Researcher: The target is a PqqD family protein from Bacteriovoracales: MKIDLNKDVVYFMDEETLVITDLNADAKAYRVSGSLAKFSYELFQGNSTFTKLSKKFKEDEVKQLKSFLKDLESLSILRLSESAD

The starting antibody Fv is: VH: QVQLVESGGGLIQPGGSLRLSCAASGFSIDYRYMSWVRQAPGKGLEWVSVIDYGDDSYYADSVKGRFTISRDNSKNTLYLQMNSLRAEDTAVYYCARWIYFLRVFFYWGQGTLVTVSS VL: QSALTQPPSASGSPGQSVTISCTGTSSDIGNSDYISWYQQHPGKAPKLMIYEVSKRPSGVPDRFSGSKSGNTASLTVSGLQAEDEADYYCSSAAGKGSYIVFGGGTKLTVL

Co-folded model of the target and the binder:
């Protein structure tokens, strides 16, 4: 699974909360906490692959992340593509 | 573009069984929450069932034990198996994409009519 | 549990504002941020208009607004237009995989 954030989407950590802002949607912001925030932030930084990061988390946490990323895709925050890893 | 297309509706007698299908295109249903919502003629919306990212299923009390939600990811298709049908199950059945993060029905199909009549 | 309570009808003239109420329990409305509104034209599927009490999805005009006070959520349609004539449903959801409830619907007539 490969993640491509759409341009004009910005993100940052506010303490332990990931804030995702879509500048093309009147700067609408989404706030995420817990393991989803940590996993998503590391993935968005581009310093590791989904496969490598997923090994650091429990199987259910990885499934929750996949579901969350697909929600973000439906909201046009990012695009998902098949990964060759 | 995203599209949900329901099929399998029709006329059935009380006590009968019917299987609805919802073919999704423009997105993969795998690891996504998918739902059925129904609307009796001239009435309001009623949530029927949801399947979560891990294939656990949840049902409204009115259909629990009679209806089964499932999916086939290789066909990108959601199903609703309806058994022991009753007249009050007469409705248009909508397939919907449930965005759990926002708790909304974001994409809807155009529905398929199920009529349960003796 | 029980459906959310909406007035069965509402009306207004072109250019006016109309507010549709949605009343429930503290668990369904008062303490929930997961309140949404759907518009449905005759013979069509519902369309999401408001999520998270007051937020608009892309493509929904800003004359549609949502709010909450106590156990009552409200949808306000300002600058009323003929195409706003439709049925409107509020919805509440709480928890993972929990029940989702709708209001009974409000038929909005543009006079």
């Amino acid at each position: 699974m490969k993640i491509d954030l759409n341009k004009d989407v910005v993100y940052f950590m506010d303490e332990e909360t990931l804030v995702i802002t879509d500048l093309n949607a009147d700067a609408k912001a989404y706030r995420v906490s817990g393991s989803l925030a940590k996993f998503s932030y590391e993935l968005f930084q581009g310093n590791s692959t989904f496969t490598k990061l997923s090994k650091k988390f429990k199987e259910d946490e990885v499934k929750q992340l996949k579901s969350f990323l697909k929600d973000l895709e439906s909201l046009s925050i990012l695009r998902l593509s098949e990964s060759a890893d | 573009q995203v599209q949900l297309v329901e099929s399998g509706g029709g006329l059935i007698q009380p006590g009968g069984s019917l299987r609805l299908s919802c073919a999704a295109s423009g997105f993969s249903i795998d690891y996504r929450y998918m739902s059925w919502v129904r609307q009796a003629p001239g009435k309001g919306l009623e949530w029927v069932s949801v399947i979560d990212y891990g294939d656990d299923s949840y049902y409204a009390d009115s259909v629990k034990g009679r209806f089964t939600i499932s999916r086939d990811n290789s066909k990108n298709t959601l199903y609703l198996q309806m058994n022991s049908l009753r007249a009050e199950d007469t409705a248009v059945y909508y397939c919907a994409r449930w965005i759990y993060f926002l708790r909304v029905f974001f994409y809807w199909g155009q529905g398929t009519l199920v009529t349960v009549s003796s | 549990q029980s459906a959310l309570t909406q007035p069965p009808s509402a009306s207004g003239s072109p250019g006016q504002s109309v507010t549709i109420s949605c009343t429930g329990t503290s668990s369904d409305i008062g303490n929930s941020d997961y309140i949404s509104w759907y518009q449905q034209h005759p013979g069509k599927a519902p369309k999401l208009m408001i999520y998270e009490v007051s937020k608009r999805p892309s493509g929904v005009p800003d004359r549609f607004s949502g709010s909450k006070s106590g156990n009552t959520a409200s949808l306000t349609v300002s600058g009323l237009q003929a195409e706003d004539e439709a049925d409107y449903y509020c919805s509440s959801a709480a928890g993972k995989g929990s029940y989702i409830v709708f209001g009974g619907g409000t038929k909005l007539t543009v006079l």

Modeller: All structures and outcomes here are a model's predictions, unverified by measurement.

Researcher: Numbering each chain sequentially, what does heavy-chain Tyr31Gly in CDR-H1 do?

Modeller: It ranks lower than the starting design. The tyrosine rests against target Lys63, Lys66 and Lys70, and its backbone hydrogen-bonds to target Ser67. Glycine leaves no reliable binding pose, probably because nothing covers the lysines' hydrocarbon stems.

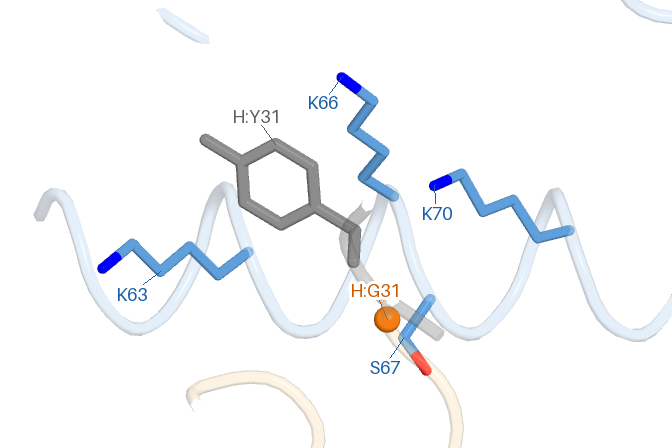
Heavy-chain Tyr31Gly, with the old side chain gray, the new residue orange, and target Lys63, Lys66, Ser67 and Lys70 blue. Dashes in these pictures mark polar contacts in a single prediction; the discussion ignores those that don't recur across predictions.

Researcher: What about heavy-chain Tyr31Ile together with Tyr53Pro in CDR-H2?

Modeller: The pair is predicted to be harmful. Heavy-chain Tyr53 lies along a target helix, hydrogen-bonding to its Asp60 and Gln64. Proline cannot supply those bonds, but the variant's placement is uncertain and either mutation could be responsible.

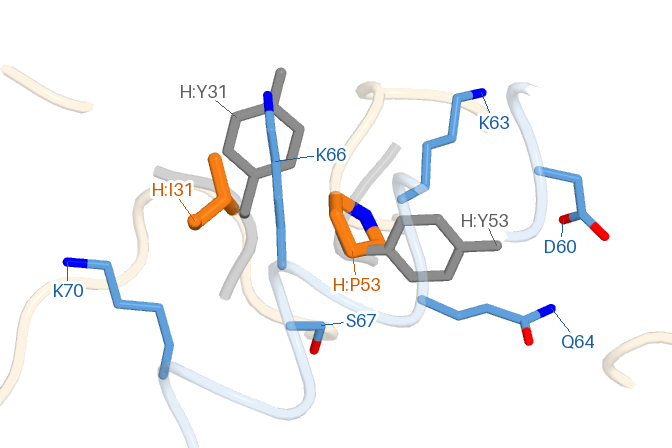
Heavy-chain Tyr31Ile and Tyr53Pro beside target Asp60, Lys63, Gln64 and Lys70.

Researcher: And heavy-chain Asp30Ser in CDR-H1?

Modeller: It is inferior by the score, with no dependable pose. The aspartate bonds to target Lys70 through its backbone, which serine shares, so that contact doesn't explain the result. Its negative charge may suit the nearby lysines.

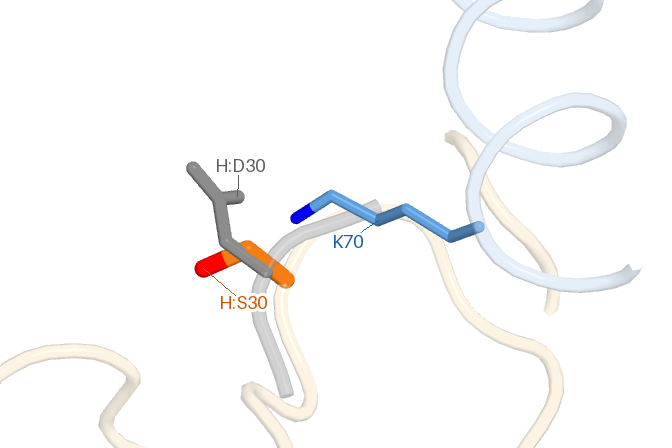
Heavy-chain Asp30Ser with target Lys70.

Researcher: How does heavy-chain Phe101Glu in CDR-H3 fare?

Modeller: It is computed to be unfavorable. The ring nestles among target Tyr30, Phe68, Asp71 and Leu75, whereas the glutamate variant cannot be placed confidently. Burying a carboxylate in a largely nonpolar patch beside another acid is likely costly.

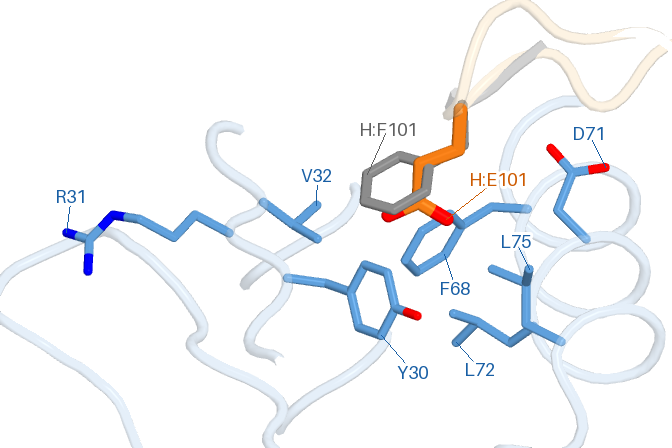
Heavy-chain Phe101Glu overlaid on the earlier pose, among target Tyr30, Phe68, Asp71 and Leu75.

Researcher: And heavy-chain Ile99Asp, in the same loop?

Modeller: This ranks lower than the start, which remains the current lead. Isoleucine presses against target Asp71 and Leu75. Aspartate yields no convincing pose, plausibly because it repels the former and offers little to the latter.

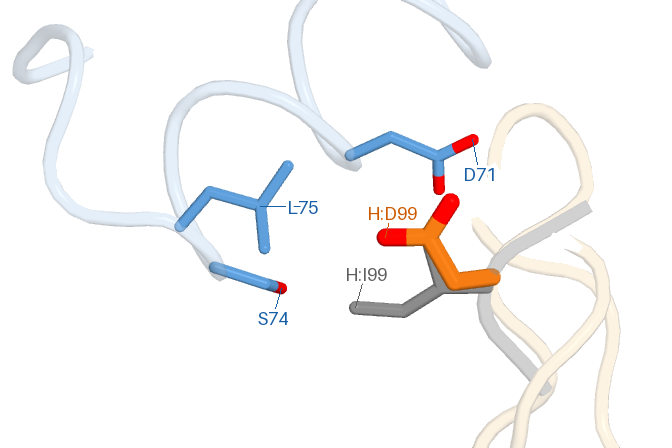
Heavy-chain Ile99Asp overlaid on the earlier pose, near target Asp71, Ser74 and Leu75.

Researcher: What happens with the neighboring heavy-chain Tyr100Asn?

Modeller: It ranks far higher and becomes the current lead. Both residues only graze target Asp71, so the cause may be indirect. Heavy-chain Arg32 switches its salt bridge from target Glu73 to Asp71 and escapes the like charge of target Lys70. That better charge pairing may outweigh heavy-chain Ile99 losing touch with target Leu75.

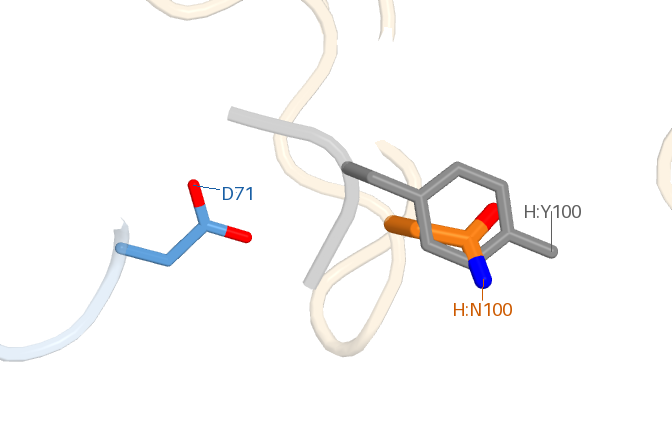
Heavy-chain Tyr100Asn with target Asp71.

Researcher: And heavy-chain Trp98Ile, also in CDR-H3?

Modeller: It is predicted to be helpful and joins the current lead. Tryptophan has no consistent target contact, and isoleucine merely brushes target Asp71. The smaller residue may let the loop settle: heavy-chain Ile99 regains target Leu75, and the heavy-chain Asn100 backbone hydrogen-bonds to target Asp71. In exchange, heavy-chain Arg32 loses its salt bridge and heavy-chain Arg97 its hydrogen bond to target Ser74.

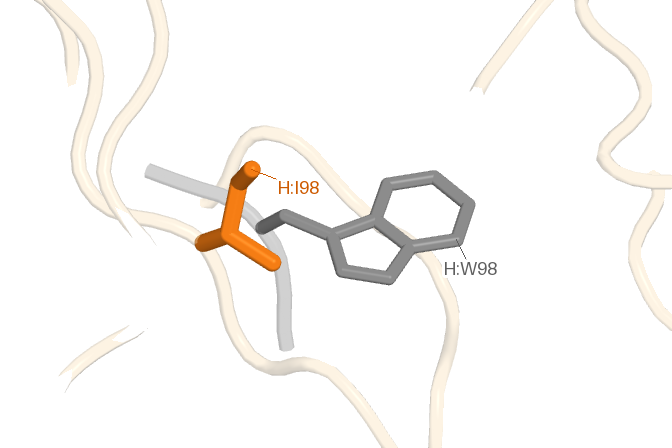
Heavy-chain Trp98Ile, with no target residue close enough to draw.

Researcher: What does heavy-chain Ser57Gly in CDR-H2 do?

Modeller: It ranks about level and is not kept. Neither residue steadily engages the target, and an added contact between heavy-chain Tyr31 and target Ser67 brings no evident benefit.

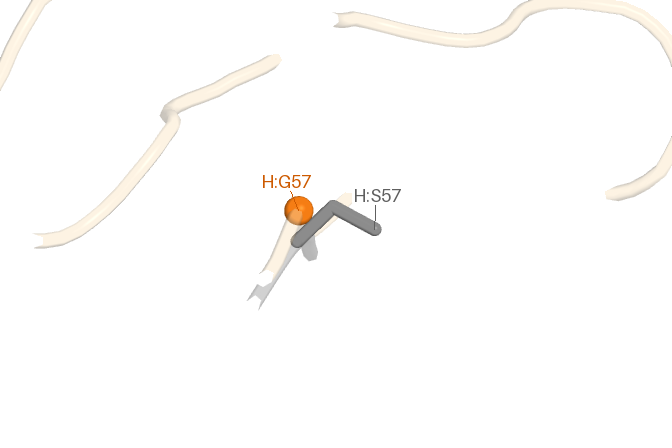
Heavy-chain Ser57Gly, with no target residue within drawing range.

Researcher: How does heavy-chain Tyr31Gly behave in the current lead?

Modeller: It is far inferior by the score. The backbone bond to target Ser67 survives, but the lysine packing disappears, as does the bond from heavy-chain Tyr53 to target Gln64. Heavy-chain Arg97 reconnects with target Asp71 and Ser74, apparently too little to replace the ring.

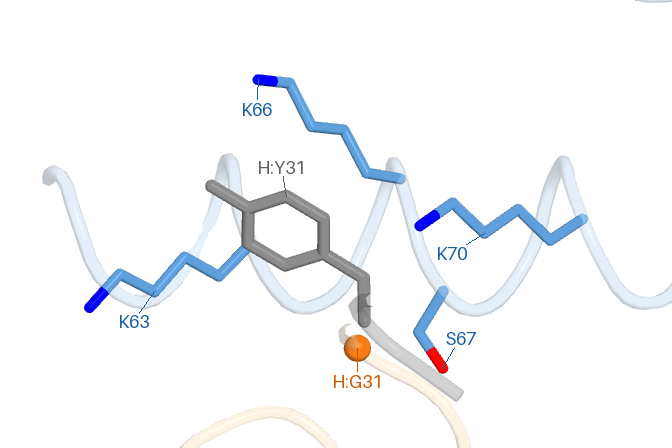
Heavy-chain Tyr31Gly beside target Lys63, Lys66, Ser67 and Lys70.

Researcher: What about heavy-chain Arg97Ser with Ile99Lys, both in CDR-H3?

Modeller: Together they are computed to be strongly unfavorable, leaving no trustworthy pose. In the current lead the arginine only skims target Ser74, while the isoleucine sits against target Asp71 and Leu75. Putting a charge by that leucine may hurt, though this round doesn't separate the mutations.

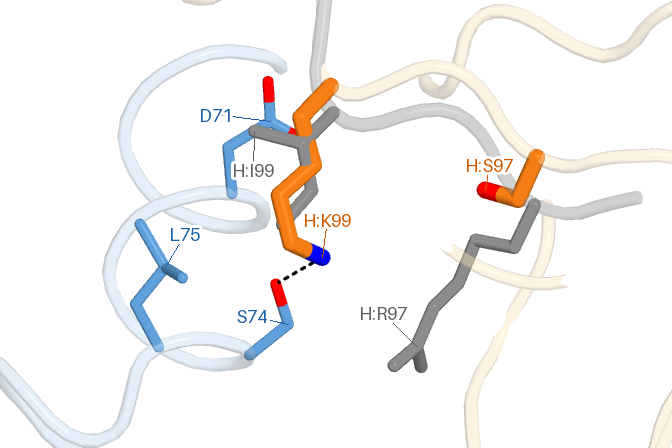
Heavy-chain Arg97Ser and Ile99Lys near target Asp71, Ser74 and Leu75.

Researcher: And light-chain Lys96Ser in CDR-L3?

Modeller: It is predicted to be harmless but no improvement, so the current lead stands. Neither residue makes lasting contact with the target.

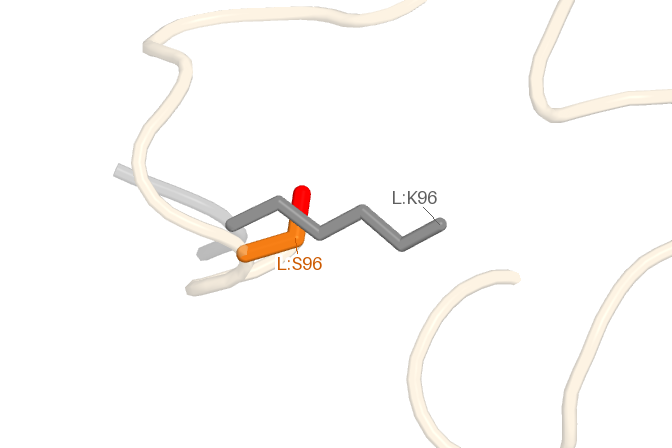
Light-chain Lys96Ser, with no target residue near enough to show.

Researcher: What does heavy-chain Tyr31Ile do alone?

Modeller: It ranks far lower. Isoleucine still reaches the target's lysines and Ser67, and heavy-chain Arg97 regains target Asp71 and Ser74. However, heavy-chain Asp30 and Arg32 lose their hydrogen bonds to target Lys70, and that Arg32 also loses one to target Ser74. A branched side chain may preserve packing while displacing its neighbors.

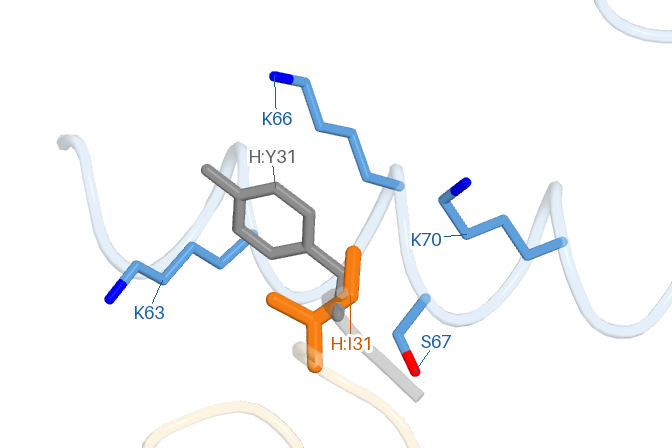
Heavy-chain Tyr31Ile with target Lys63, Lys66, Ser67 and Lys70.

Researcher: And heavy-chain Tyr31His with Tyr53Trp?

Modeller: That combination is predicted to be very harmful. Histidine keeps target Lys63 and Lys66 but misses Lys70. Tryptophan loses the hydrogen bonds to target Asp60 and Gln64 and the contact with Ser67. Aromatic character alone seems insufficient, though each mutation's share is unknown.

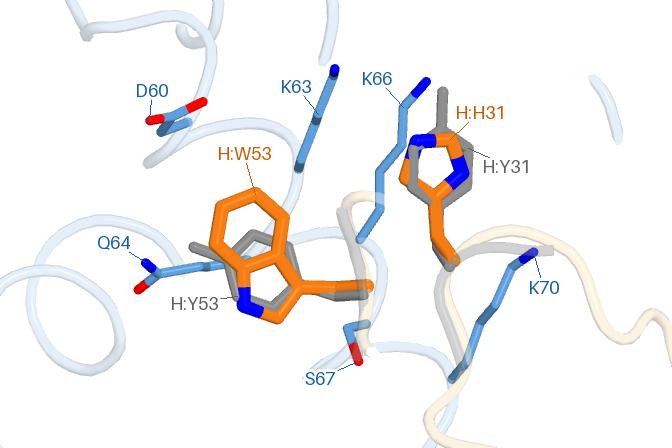
Heavy-chain Tyr31His and Tyr53Trp beside target Asp60, Lys63, Gln64 and Lys70.

Researcher: How about heavy-chain Tyr53Leu with Asn100His?

Modeller: The variant is inferior by the score. Leucine retains some packing but cannot hydrogen-bond to target Asp60 or Gln64, and histidine loses the backbone bond to target Asp71. Heavy-chain Asp30 also releases target Lys70. New salt bridges from heavy-chain Arg32 and Arg97 to target Asp71 apparently don't compensate.

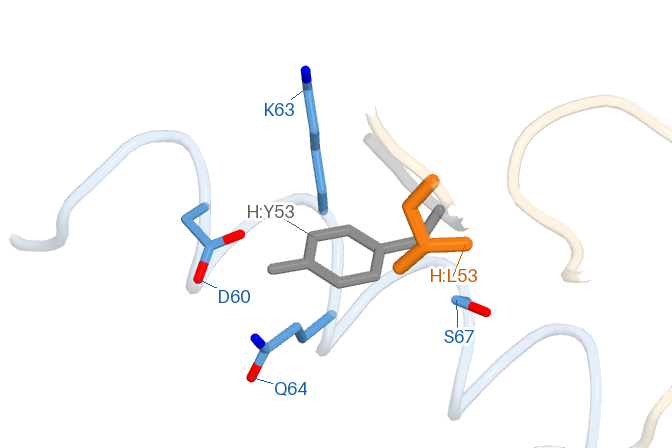
Heavy-chain Tyr53Leu with target Asp60, Lys63, Gln64 and Ser67.

Researcher: What comes of heavy-chain Asp30Glu with Tyr31Arg?

Modeller: It ranks far lower. The original residues engage the target's lysine-rich stretch, while the variant has no reliable placement. Arginine may be repelled there, but the longer acid could also contribute.

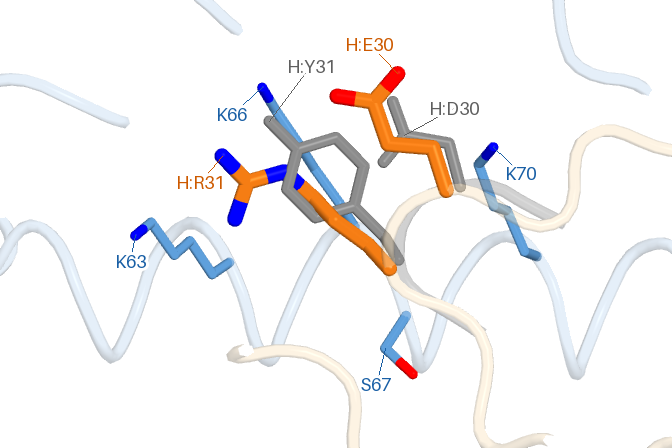
Heavy-chain Asp30Glu and Tyr31Arg overlaid on the earlier pose, by target Lys63, Lys66, Ser67 and Lys70.

Researcher: And heavy-chain Arg97Ser with Phe106Asp in CDR-H3?

Modeller: The pair is computed to be favorable, and both are kept. Serine gives up the arginine's marginal contact, while aspartate trades the phenylalanine's packing against target Leu75 for a hydrogen bond to Ser74. Heavy-chain Arg32 exchanges hydrogen bonds to target Lys70 and Ser74 for a salt bridge with Asp71. Heavy-chain Tyr31 and Tyr107 gain packing against target Ser67 and Ser74, respectively. This rearrangement may explain the gain, but neither mutation can be credited alone.

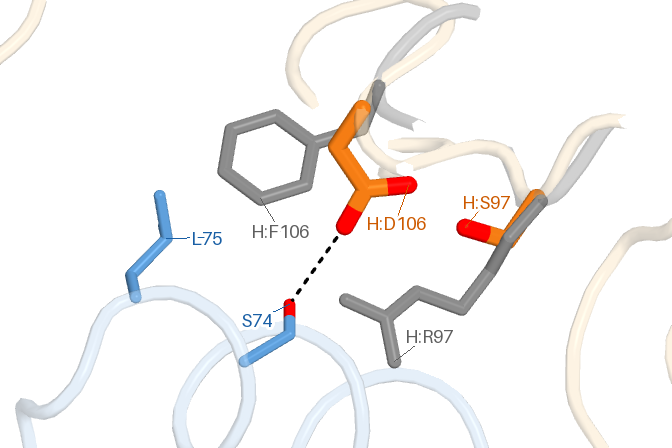
Heavy-chain Arg97Ser and Phe106Asp near target Ser74 and Leu75.

Researcher: Which design is best overall?

Modeller: The one carrying heavy-chain Arg97Ser, Trp98Ile, Tyr100Asn and Phe106Asp, which ranks far higher than the start and has a confidently predicted interface: VH: QVQLVESGGGLIQPGGSLRLSCAASGFSIDYRYMSWVRQAPGKGLEWVSVIDYGDDSYYADSVKGRFTISRDNSKNTLYLQMNSLRAEDTAVYYCASIINFLRVFDYWGQGTLVTVSS VL: QSALTQPPSASGSPGQSVTISCTGTSSDIGNSDYISWYQQHPGKAPKLMIYEVSKRPSGVPDRFSGSKSGNTASLTVSGLQAEDEADYYCSSAAGKGSYIVFGGGTKLTVL

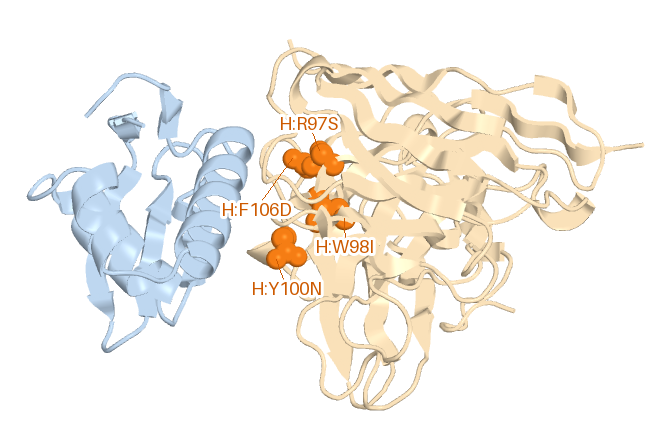
The final complex, with the target pale blue, the binder pale orange and the mutated side chains as orange spheres.

Researcher: What does this target want from a binder?

Modeller: The predictions favor tyrosines at heavy-chain 31 and 53, the first covering target Lys63, Lys66 and Lys70, the second hydrogen-bonding to target Asp60 and Gln64. The case for position 53 is less direct, since it never changes alone. Alongside them, heavy-chain Asp30 meets target Lys70, and heavy-chain Arg32 pairs with target Asp71.

In CDR-H3, they favor nonpolar heavy-chain Ile99 against target Leu75 and an aromatic heavy-chain Phe101 among target Tyr30, Phe68, Leu72 and Leu75. They prefer isoleucine and asparagine to large rings at heavy-chain 98 and 100, and serine at 97 together with aspartate at 106, which reaches target Ser74.

They disfavor replacing either tyrosine, swapping heavy-chain Asp30 for serine, or putting charge at heavy-chain 99 or 101.